Biochemist: The target is a gamma-glutamylcyclotransferase family protein from Gemmiger.

Target sequence: MMTTNLYLAYGSNLNLSQMHYRCPTAKVVGYTYLPDRKLVFRGSSMGSYLTLDEAPGAYPGVPCGVFEITERDLMFLDLYEGYPRFYRRGTVPVDHIWDVRTRQELSLPCGKMAMVYLMRSGHDLGQPAESYWQTCKQGYTDFGFDPQFLERARLDSQPQ

Starting binder: MIKLREFINDEHRVIVQADDGDLEVLLFDRETNNLIFIATYYMEDGIASLRTYDEDGELLDDEDITLQTILDFVFSLEDEGFEDVERLPA

A model of the two together, with the target as the first chain:
């Protein structure tokens, strides 16, 4: 069985201008929703950034851009994401992909798994810097996502 | 040139940068600021080299390596006690 090079973006890499700059060979496949997770901002000494918390029963879940990436793109993503100590890589199944332009569901080949970055444990909820927030908002516009998903993440990420 | 990451410990600084599409990883002695080595992955050719320098800045060695060797070095730095002091937003 061939391994797929699918990557799910749920944060600033939804911004197509940024993603093109970071990963010149990446191609937009479409979008999906990742159930059973919720979007939150969690911080480090260097700032608060998006991640996924477990949220059993959450539906439709977190909107994600679906990219097809090369090994070169993955190298740059790892570097940008502060891999391996800030974000780790995870793998999730992708059952449905919709076309960004037409909003119609795409026909999928067999057995779809995608890579996703997940922030490592130990980071507290916190608010994003304005520039990061604006980058993510533009990404939502680029994919046609309901901005309420992103606003809810901000509301859910009050410092403790 | 775009700096991607910077790591430090008591003795060394590591800079990871993109230069004209190529990946460069440089190790400096923090006390002297001497360049100890530069590892380069040449994106168009798909080859990688490691150039090592002496205290006077003269080239000591130039050997072929792999991209994976470069990435393994960078991605192990925090586990080896380096502090990641510059990171682009996720």
């Amino acid at each position: 069985m061939m391994t797929t090079n699918l990557y799910l973006a749920y944060g600033s890499n939804l911004n197509l201008s940024q993603m093109h700059y970071r990963c010149p060979t990446a191609k937009v496949v479409g979008y999906t929703y990742l159930p059973d997770r919720k979007l939150v901002f969690r911080g480090s000494s260097m700032g608060s950034y998006l991640t996924l918390d477990e949220a059993p029963g959450a539906y439709p879940g977190v909107p994600c851009g679906v990219f097809e990436i090369t090994e070169r793109d993955l190298m740059f993503l790892d570097l940008y994401e502060g891999y391996p100590r800030f974000y780790r890589r995870g793998t999730v199944p992708v059952d449905h992909i919709w076309d960004v332009r037409t909003r119609q569901e795409l026909s999928l080949p067999c057995g779809k798994m995608a890579m996703v970055y997940l922030m490592r444990s130990g980071h507290d909820l916190g608010q994003p810097a304005e520039s990061y927030w604006q980058t993510c908002k533009q990404g939502y516009t680029d994919f046609g996502f309901d901005p309420q998903f992103l606003e809810r993440a901000r509301l859910d990420s009050q410092p403790q | 040139m775009i700096k991607l990451r910077e790591f430090i410990n008591d003795e060394h600084r590591v800079i990871v940068q993109a230069d004209d599409g190529d990946l460069e990883v440089l190790l400096f002695d923090r006390e002297t600021n001497n360049l100890i080595f530069i590892a380069t992955y040449y994106m168009e050719d798909g080859i990688a080299s490691l150039r090592t320098y002496d205290e006077d800045g003269e080239l000591l060695d130039d050997e072929d390596i792999t991209l994976q060797t470069i990435l393994d070095f960078v991605f192990s730095l925090e586990d080896e006690g380096f502090e990641d002091v510059e990171r682009l937003p996720a």

Structural biologist: All the structures and outcomes here are computed, and none has been confirmed by experiment.

Biochemist: The first trial is Arg5→Lys, in the binder's first strand. What does that edit do?

Structural biologist: Arg5 hydrogen-bonds to the backbone of the target's Leu79 and Tyr83 and lies against Leu79 and Gly82. With lysine, predicted binding is greatly reduced, and no reliable complex emerges. The charge is conserved, so arginine's reach and branched hydrogen-bonding tip probably matter. The starting design remains the parent, the best so far.

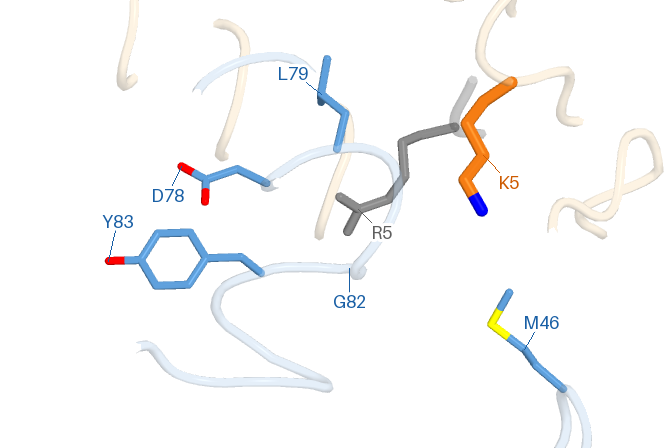
Arg5→Lys near the target's Leu79, Gly82 and Tyr83, with the old side chain gray, the new one orange and target residues blue. The close-ups each come from a single predicted structure, whose polar contacts are dashed; only those that persist from model to model count as bonds in the text.

Biochemist: What about Leu4→Ile together with Ala90→Gln?

Structural biologist: Leu4 rests on the target's Phe76, Leu79 and Tyr80. Ala90, the binder's last residue, touches the target's Tyr87 and bonds through its backbone to Ser12 and Tyr132. This variant is predicted to bind more tightly and becomes the parent. Ile4 keeps the same partners, while Gln90 hydrogen-bonds to the target's Tyr7 and the backbone of Tyr10. A longer polar side chain plausibly suits that pocket, though neither edit is tried alone.

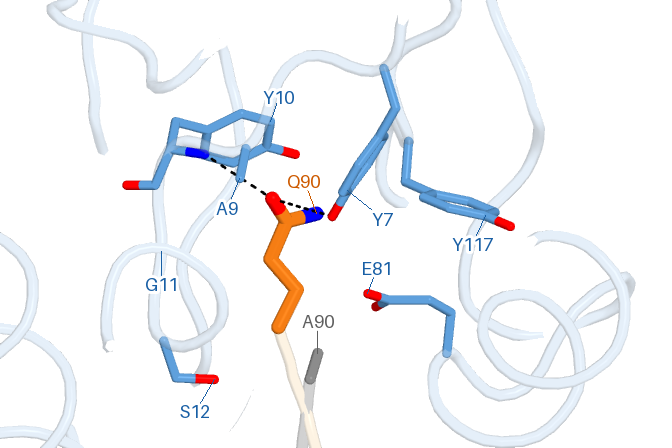
Ala90→Gln among the target's Tyr7, Tyr10, Gly11, Ser12 and Glu81.

Biochemist: How do Leu71→Ile and Gln90→Glu fare?

Structural biologist: Leu71, on the binder's helix, contacts the target's Met75, and Gln90 has the bonds just described plus backbone bonds to Glu81 and Tyr132. The pair is computed to be unfavorable, so the parent stands. Ile71 also reaches the target's Leu79, and Glu90 adds bonds to Asn13, but its negative charge sits close to the target's Glu81. Repulsion may outweigh those gains, although Ile71 could share the blame.

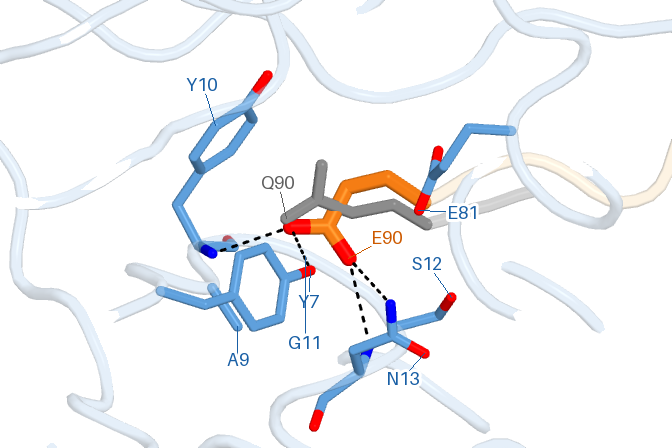
Gln90→Glu beside the target's Tyr7, Tyr10, Asn13 and Glu81.

Biochemist: And Asp62→Ser?

Structural biologist: Asp62 lies in a binder strand and has no lasting contact with the target. Predicted binding is essentially unchanged. Serine finds no partner either, as fits a position outside the interface, and the edit is not kept.

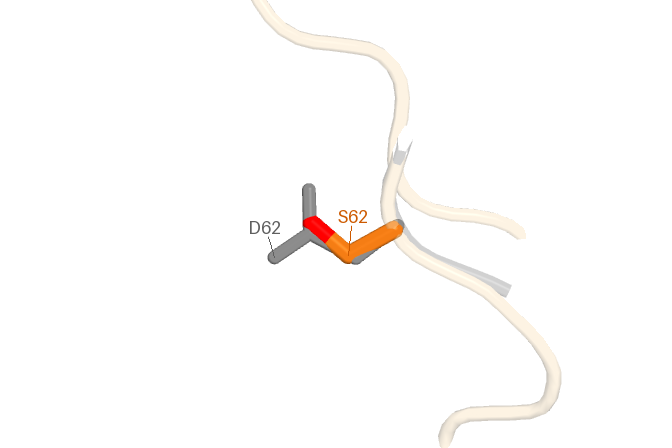
Asp62→Ser, with no target residue close enough to draw.

Biochemist: What happens with Leu23→Gln and Leu71→Ala?

Structural biologist: Leu23, in the binder's third strand, touches the target's Met75 and Leu79, and Leu71 also meets Met75. The variant is predicted to bind far more weakly and is discarded. There is no dependable pose to inspect, but making one leucine polar and shortening the other probably strips the nonpolar cover from this target helix.

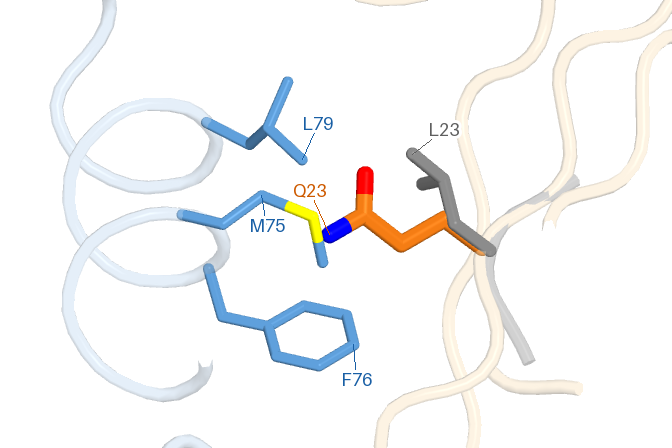
Leu23→Gln laid onto the parent's pose, near the target's Met75, Phe76 and Leu79.

Biochemist: What comes of Phe75→Val with Asp79→Ile, both on the binder's helix?

Structural biologist: Phe75 spreads across the target's Asp78, Leu79, Tyr83 and Pro84, and Asp79 forms a salt bridge with the target's Arg85. These edits are predicted to destabilize the complex severely, and are dropped. The binder's placement becomes uncertain. Valine lacks the ring's reach and isoleucine cannot pair with a charge, so either loss could be responsible.

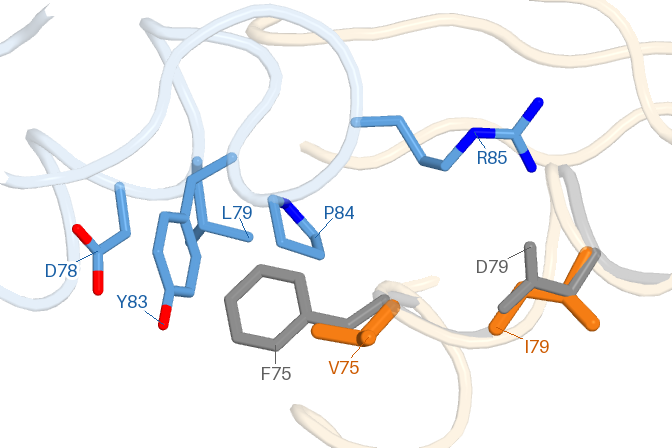
Phe75→Val and Asp79→Ile laid onto the parent's pose, by the target's Asp78, Leu79, Tyr83, Pro84 and Arg85.

Biochemist: What does Glu86→Phe do?

Structural biologist: Glu86, in the binder's last strand, only grazes the target's Met46. Predicted binding is sharply reduced, and the parent stays. Phe86 makes just as little contact, while elsewhere the binder's Ile4 leaves the target's Phe76 and Arg5 stops resting on Leu79. Nothing at the edited site explains the result.

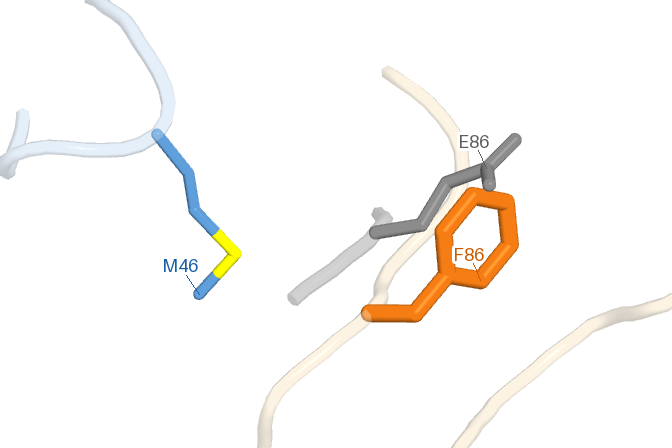
Glu86→Phe near the target's Met46.

Biochemist: How about Ile4→Phe and Leu23→Arg?

Structural biologist: Ile4 sits against the target's Phe76, Leu79 and Tyr80, and Leu23 against Met75 and Leu79. The combination is computed to be highly unfavorable, yields no trustworthy pose, and is set aside. A bulky ring may crowd this patch, and arginine would bring a charge onto a greasy surface.

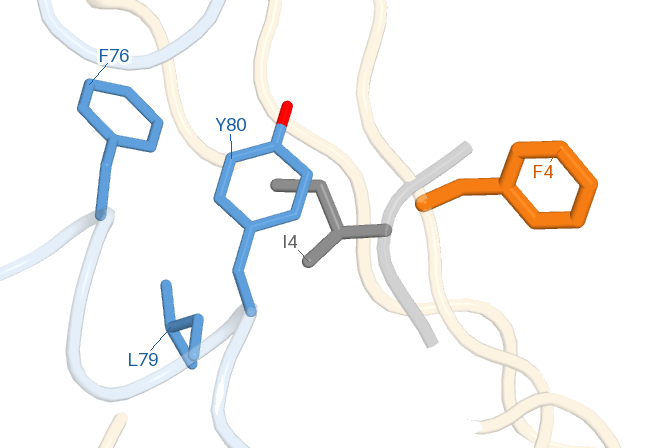
Ile4→Phe laid onto the parent's pose, against the target's Phe76, Leu79 and Tyr80.

Biochemist: And Leu23→Met with Glu78→Asp?

Structural biologist: Leu23 again starts on the target's Met75 and Leu79, while the binder's Glu78 lies along the target's Arg85. This design is predicted to bind much worse, so neither edit survives. No convincing complex forms, although both edits preserve chemical character. Leucine's branched shape or glutamate's length may be needed.

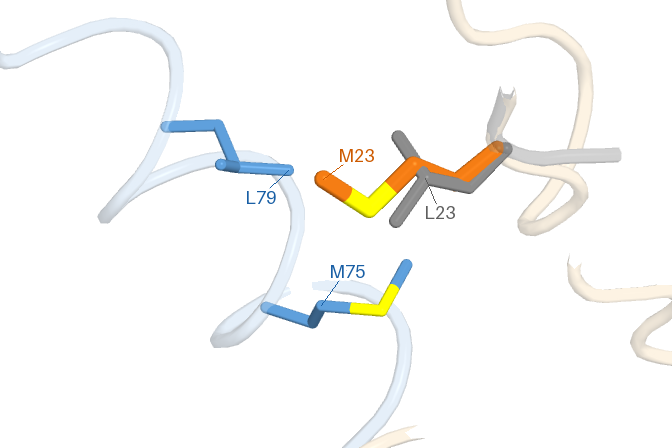
Leu23→Met laid onto the parent's pose, beside the target's Met75 and Leu79.

Biochemist: What is the result of Phe75→Tyr plus Leu88→His?

Structural biologist: Phe75 covers the target's Asp78, Leu79, Tyr83 and Pro84. Leu88, in the binder's tail, touches the target's Tyr80 and bonds through its backbone to Arg22. Predicted binding is improved, making this the new parent. His88 retains both interactions, while Tyr75 rests only on Leu79. The contacts don't account for the gain, and neither edit can be credited alone.

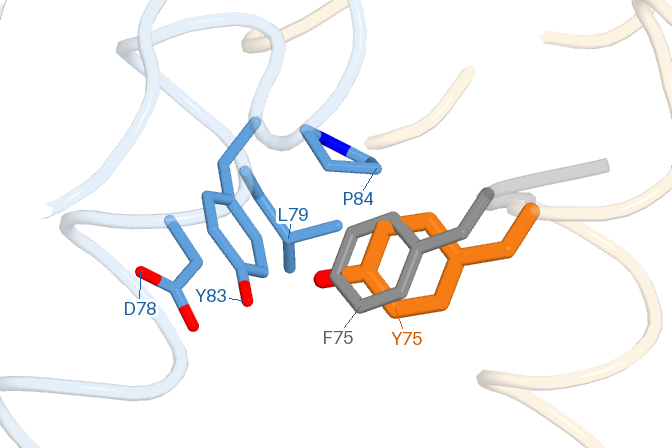
Phe75→Tyr near the target's Asp78, Leu79, Tyr83 and Pro84.

Biochemist: What follows from Arg5→Leu and Asp79→Glu?

Structural biologist: Arg5 touches the target's Leu79 and bonds to its backbone, and Asp79 pairs with the target's Arg85. The variant is predicted to bind more weakly and is not carried forward. Glu79 preserves the salt bridge, and Leu5 still touches Leu79 but has no polar tip to bond with. Alongside the lysine trial, this suggests a preference for arginine, though Glu79 may contribute.

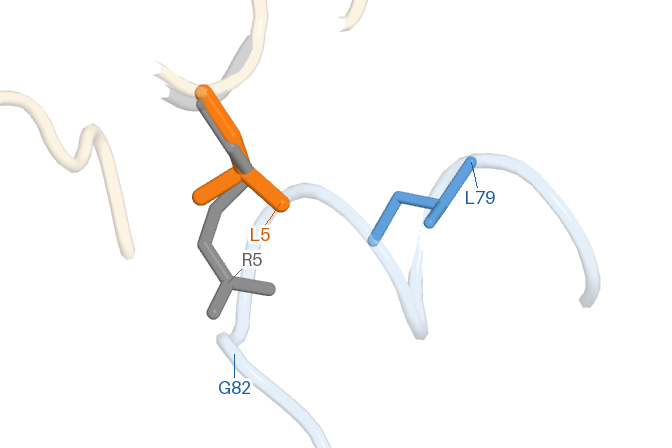
Arg5→Leu beside the target's Leu79 and Gly82.

Biochemist: What does Glu86→Phe do in the present parent?

Structural biologist: Glu86 still just brushes the target's Met46. This time the edit is predicted to stabilize the complex, and it is kept. Phe86 itself adds little contact, but the binder's Arg5 regains the target's Gly82 and Tyr75 meets Tyr83, while Gln90 loses its bond to Tyr7. The parents in these two trials differ only at binder positions 75 and 88, so the effect seems indirect and dependent on context.

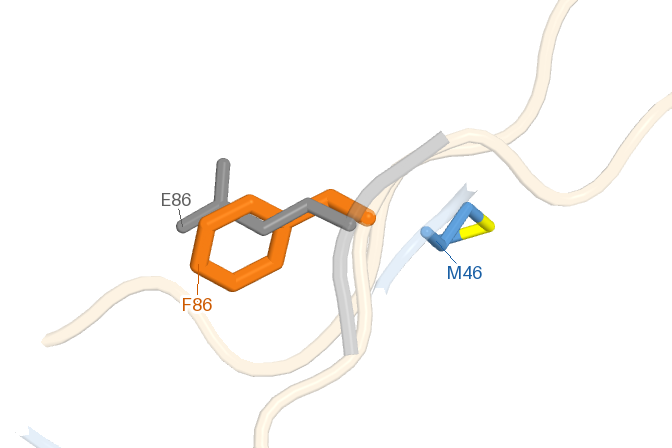
Glu86→Phe next to the target's Met46.

Biochemist: How does Leu67→Phe turn out?

Structural biologist: Leu67, on the binder's helix, leans on the target's Met75. Phenylalanine is computed to be strongly unfavorable, and leucine stays. The ring still reaches Met75, but the binder's Ile4 loses the target's Phe76, and Arg5 no longer rests on Leu79 or Gly82. The extra bulk may shift the binder enough to loosen its first strand.

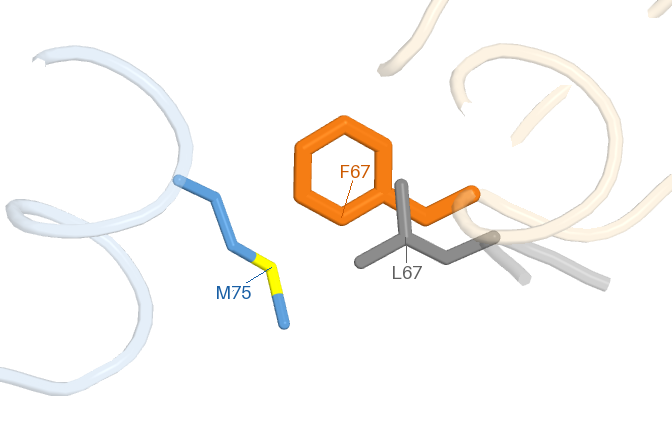
Leu67→Phe against the target's Met75.

Biochemist: And Arg87→Leu, in the binder's tail?

Structural biologist: Arg87 lies against the target's Met46 and Phe86. With leucine the design is predicted to bind better, and it becomes the parent. Leu87 keeps the target's Phe86 and gains a backbone hydrogen bond to Tyr49, while the binder's Gln90 adds a bond to Tyr10. A compact nonpolar side chain probably suits the aromatic neighbor and lets the tail settle.

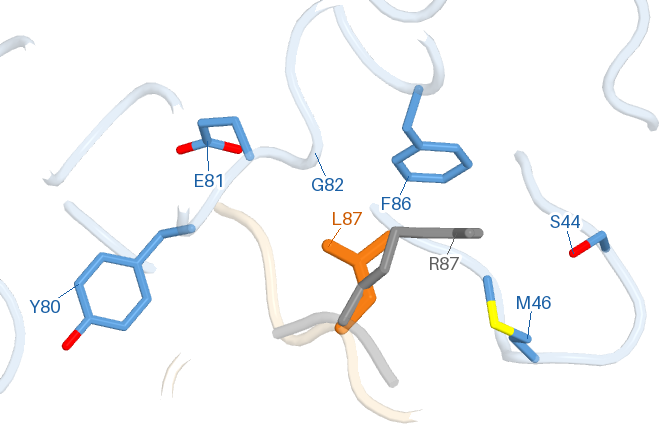
Arg87→Leu near the target's Met46, Gly82 and Phe86.

Biochemist: What about Lys3→Arg with Met43→Gln?

Structural biologist: Lys3 has only a glancing contact with the target's Tyr80, whereas Met43, in a binder loop, sits on Arg72 and Phe76. Predicted binding is heavily reduced, leaving the parent in place. Arg3 has no steady partner, Gln43 merely skims the target's Pro24 and Arg72, and the binder's Ile4 and Leu23 lose contacts too. Losing methionine's nonpolar fit against Phe76 is the likelier cause, though it isn't isolated.

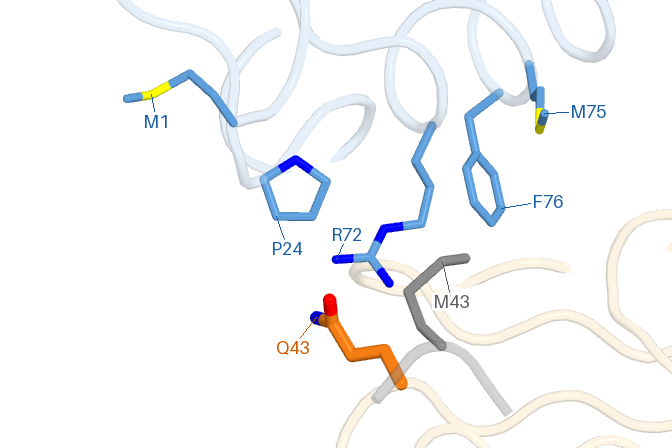
Met43→Gln near the target's Pro24, Arg72 and Phe76.

Biochemist: How do Leu71→Tyr and His88→Ser compare with the parent?

Structural biologist: Leu71 touches the target's Met75, and the backbone of His88 bonds to Arg22. Together the edits are predicted to destabilize the complex considerably, and both are dropped. Tyr71 adds a hydrogen bond to the target's Asp78, and Ser88 a side-chain bond to Arg22. However, the binder's Ile4 comes off Phe76 and Leu23 off Met75. The new polar bonds apparently cannot make up for that packing.

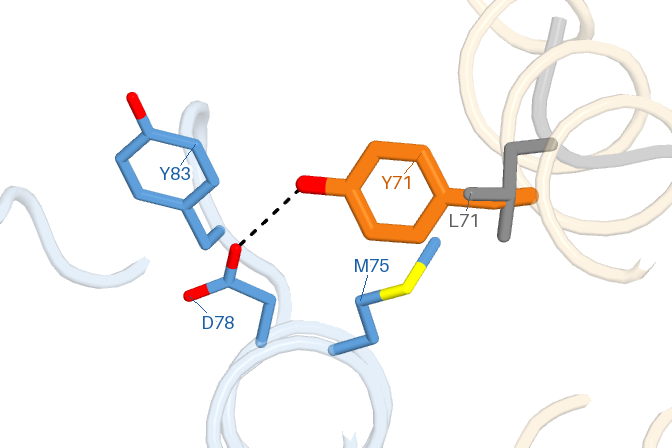
Leu71→Tyr beside the target's Met75, Asp78 and Tyr83.

Biochemist: What happens with Tyr75→Lys and Pro89→Phe?

Structural biologist: Tyr75 now rests on the target's Pro84. Pro89 nestles among the target's Tyr49, Glu81, Phe86 and Tyr87, with a backbone bond to Ser12. The variant is predicted to bind far worse and is not adopted. Its pose is unresolved, but phenylalanine may be too large for proline's niche, and lysine gives up an aromatic surface.

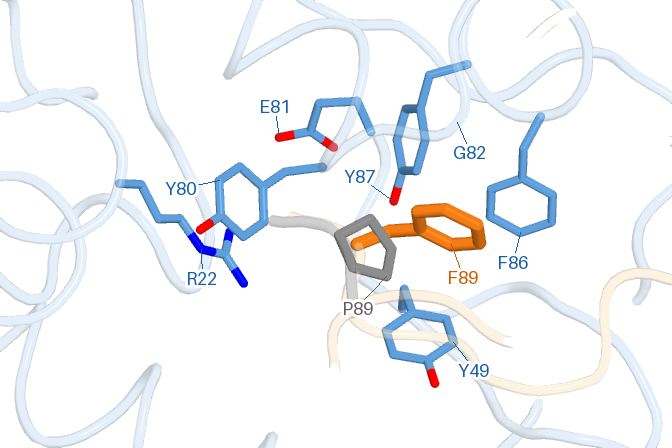
Pro89→Phe among the target's Tyr49, Glu81, Phe86 and Tyr87.

Biochemist: Which design is best overall?

Structural biologist: The one carrying Leu4→Ile, Phe75→Tyr, Glu86→Phe, Arg87→Leu, Leu88→His and Ala90→Gln. It is predicted to bind far more tightly than the starting design, with a confidently modelled interface.

Final binder: MIKIREFINDEHRVIVQADDGDLEVLLFDRETNNLIFIATYYMEDGIASLRTYDEDGELLDDEDITLQTILDFVYSLEDEGFEDVFLHPQ

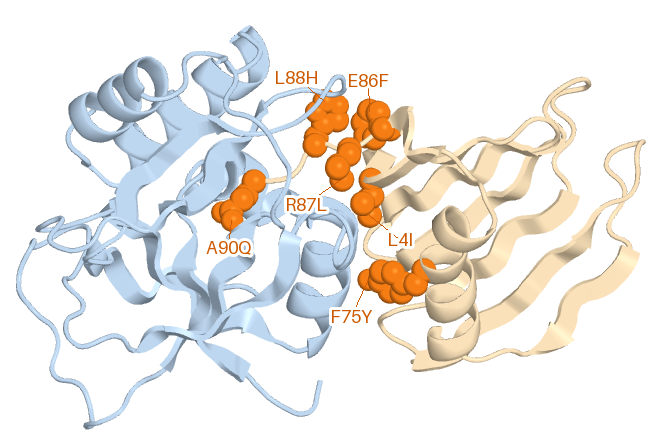
The whole final complex, with the target pale blue, the binder pale orange and side chains that differ from the start as orange spheres.

Biochemist: So what does this target want from a binder?

Structural biologist: The predictions favor moderately sized nonpolar side chains over the target's Met75, Phe76, Leu79 and Tyr80, supplied by the binder's Ile4, Leu23, Met43, Leu67 and Leu71. Nearby, they favor arginine at binder position 5 for the target's Leu79 backbone, an aromatic ring at 75, and Glu78 and Asp79 facing the target's Arg85.

The binder's tail provides the other anchor. Leu87, His88 and Pro89 bond through their backbones to the target's Tyr49, Arg22 and Ser12, and a neutral, polar Gln90 reaches Tyr10. The binder's Phe86 helps only in the later parent, so it offers no general rule.

The predictions argue against extra bulk or polar groups on the nonpolar patch, a large ring replacing the binder's Pro89, and a negative side chain beside the target's Glu81, although most of that evidence comes from paired edits. They also warn against gaining hydrogen bonds at the expense of the packing on the target's Met75 and Phe76.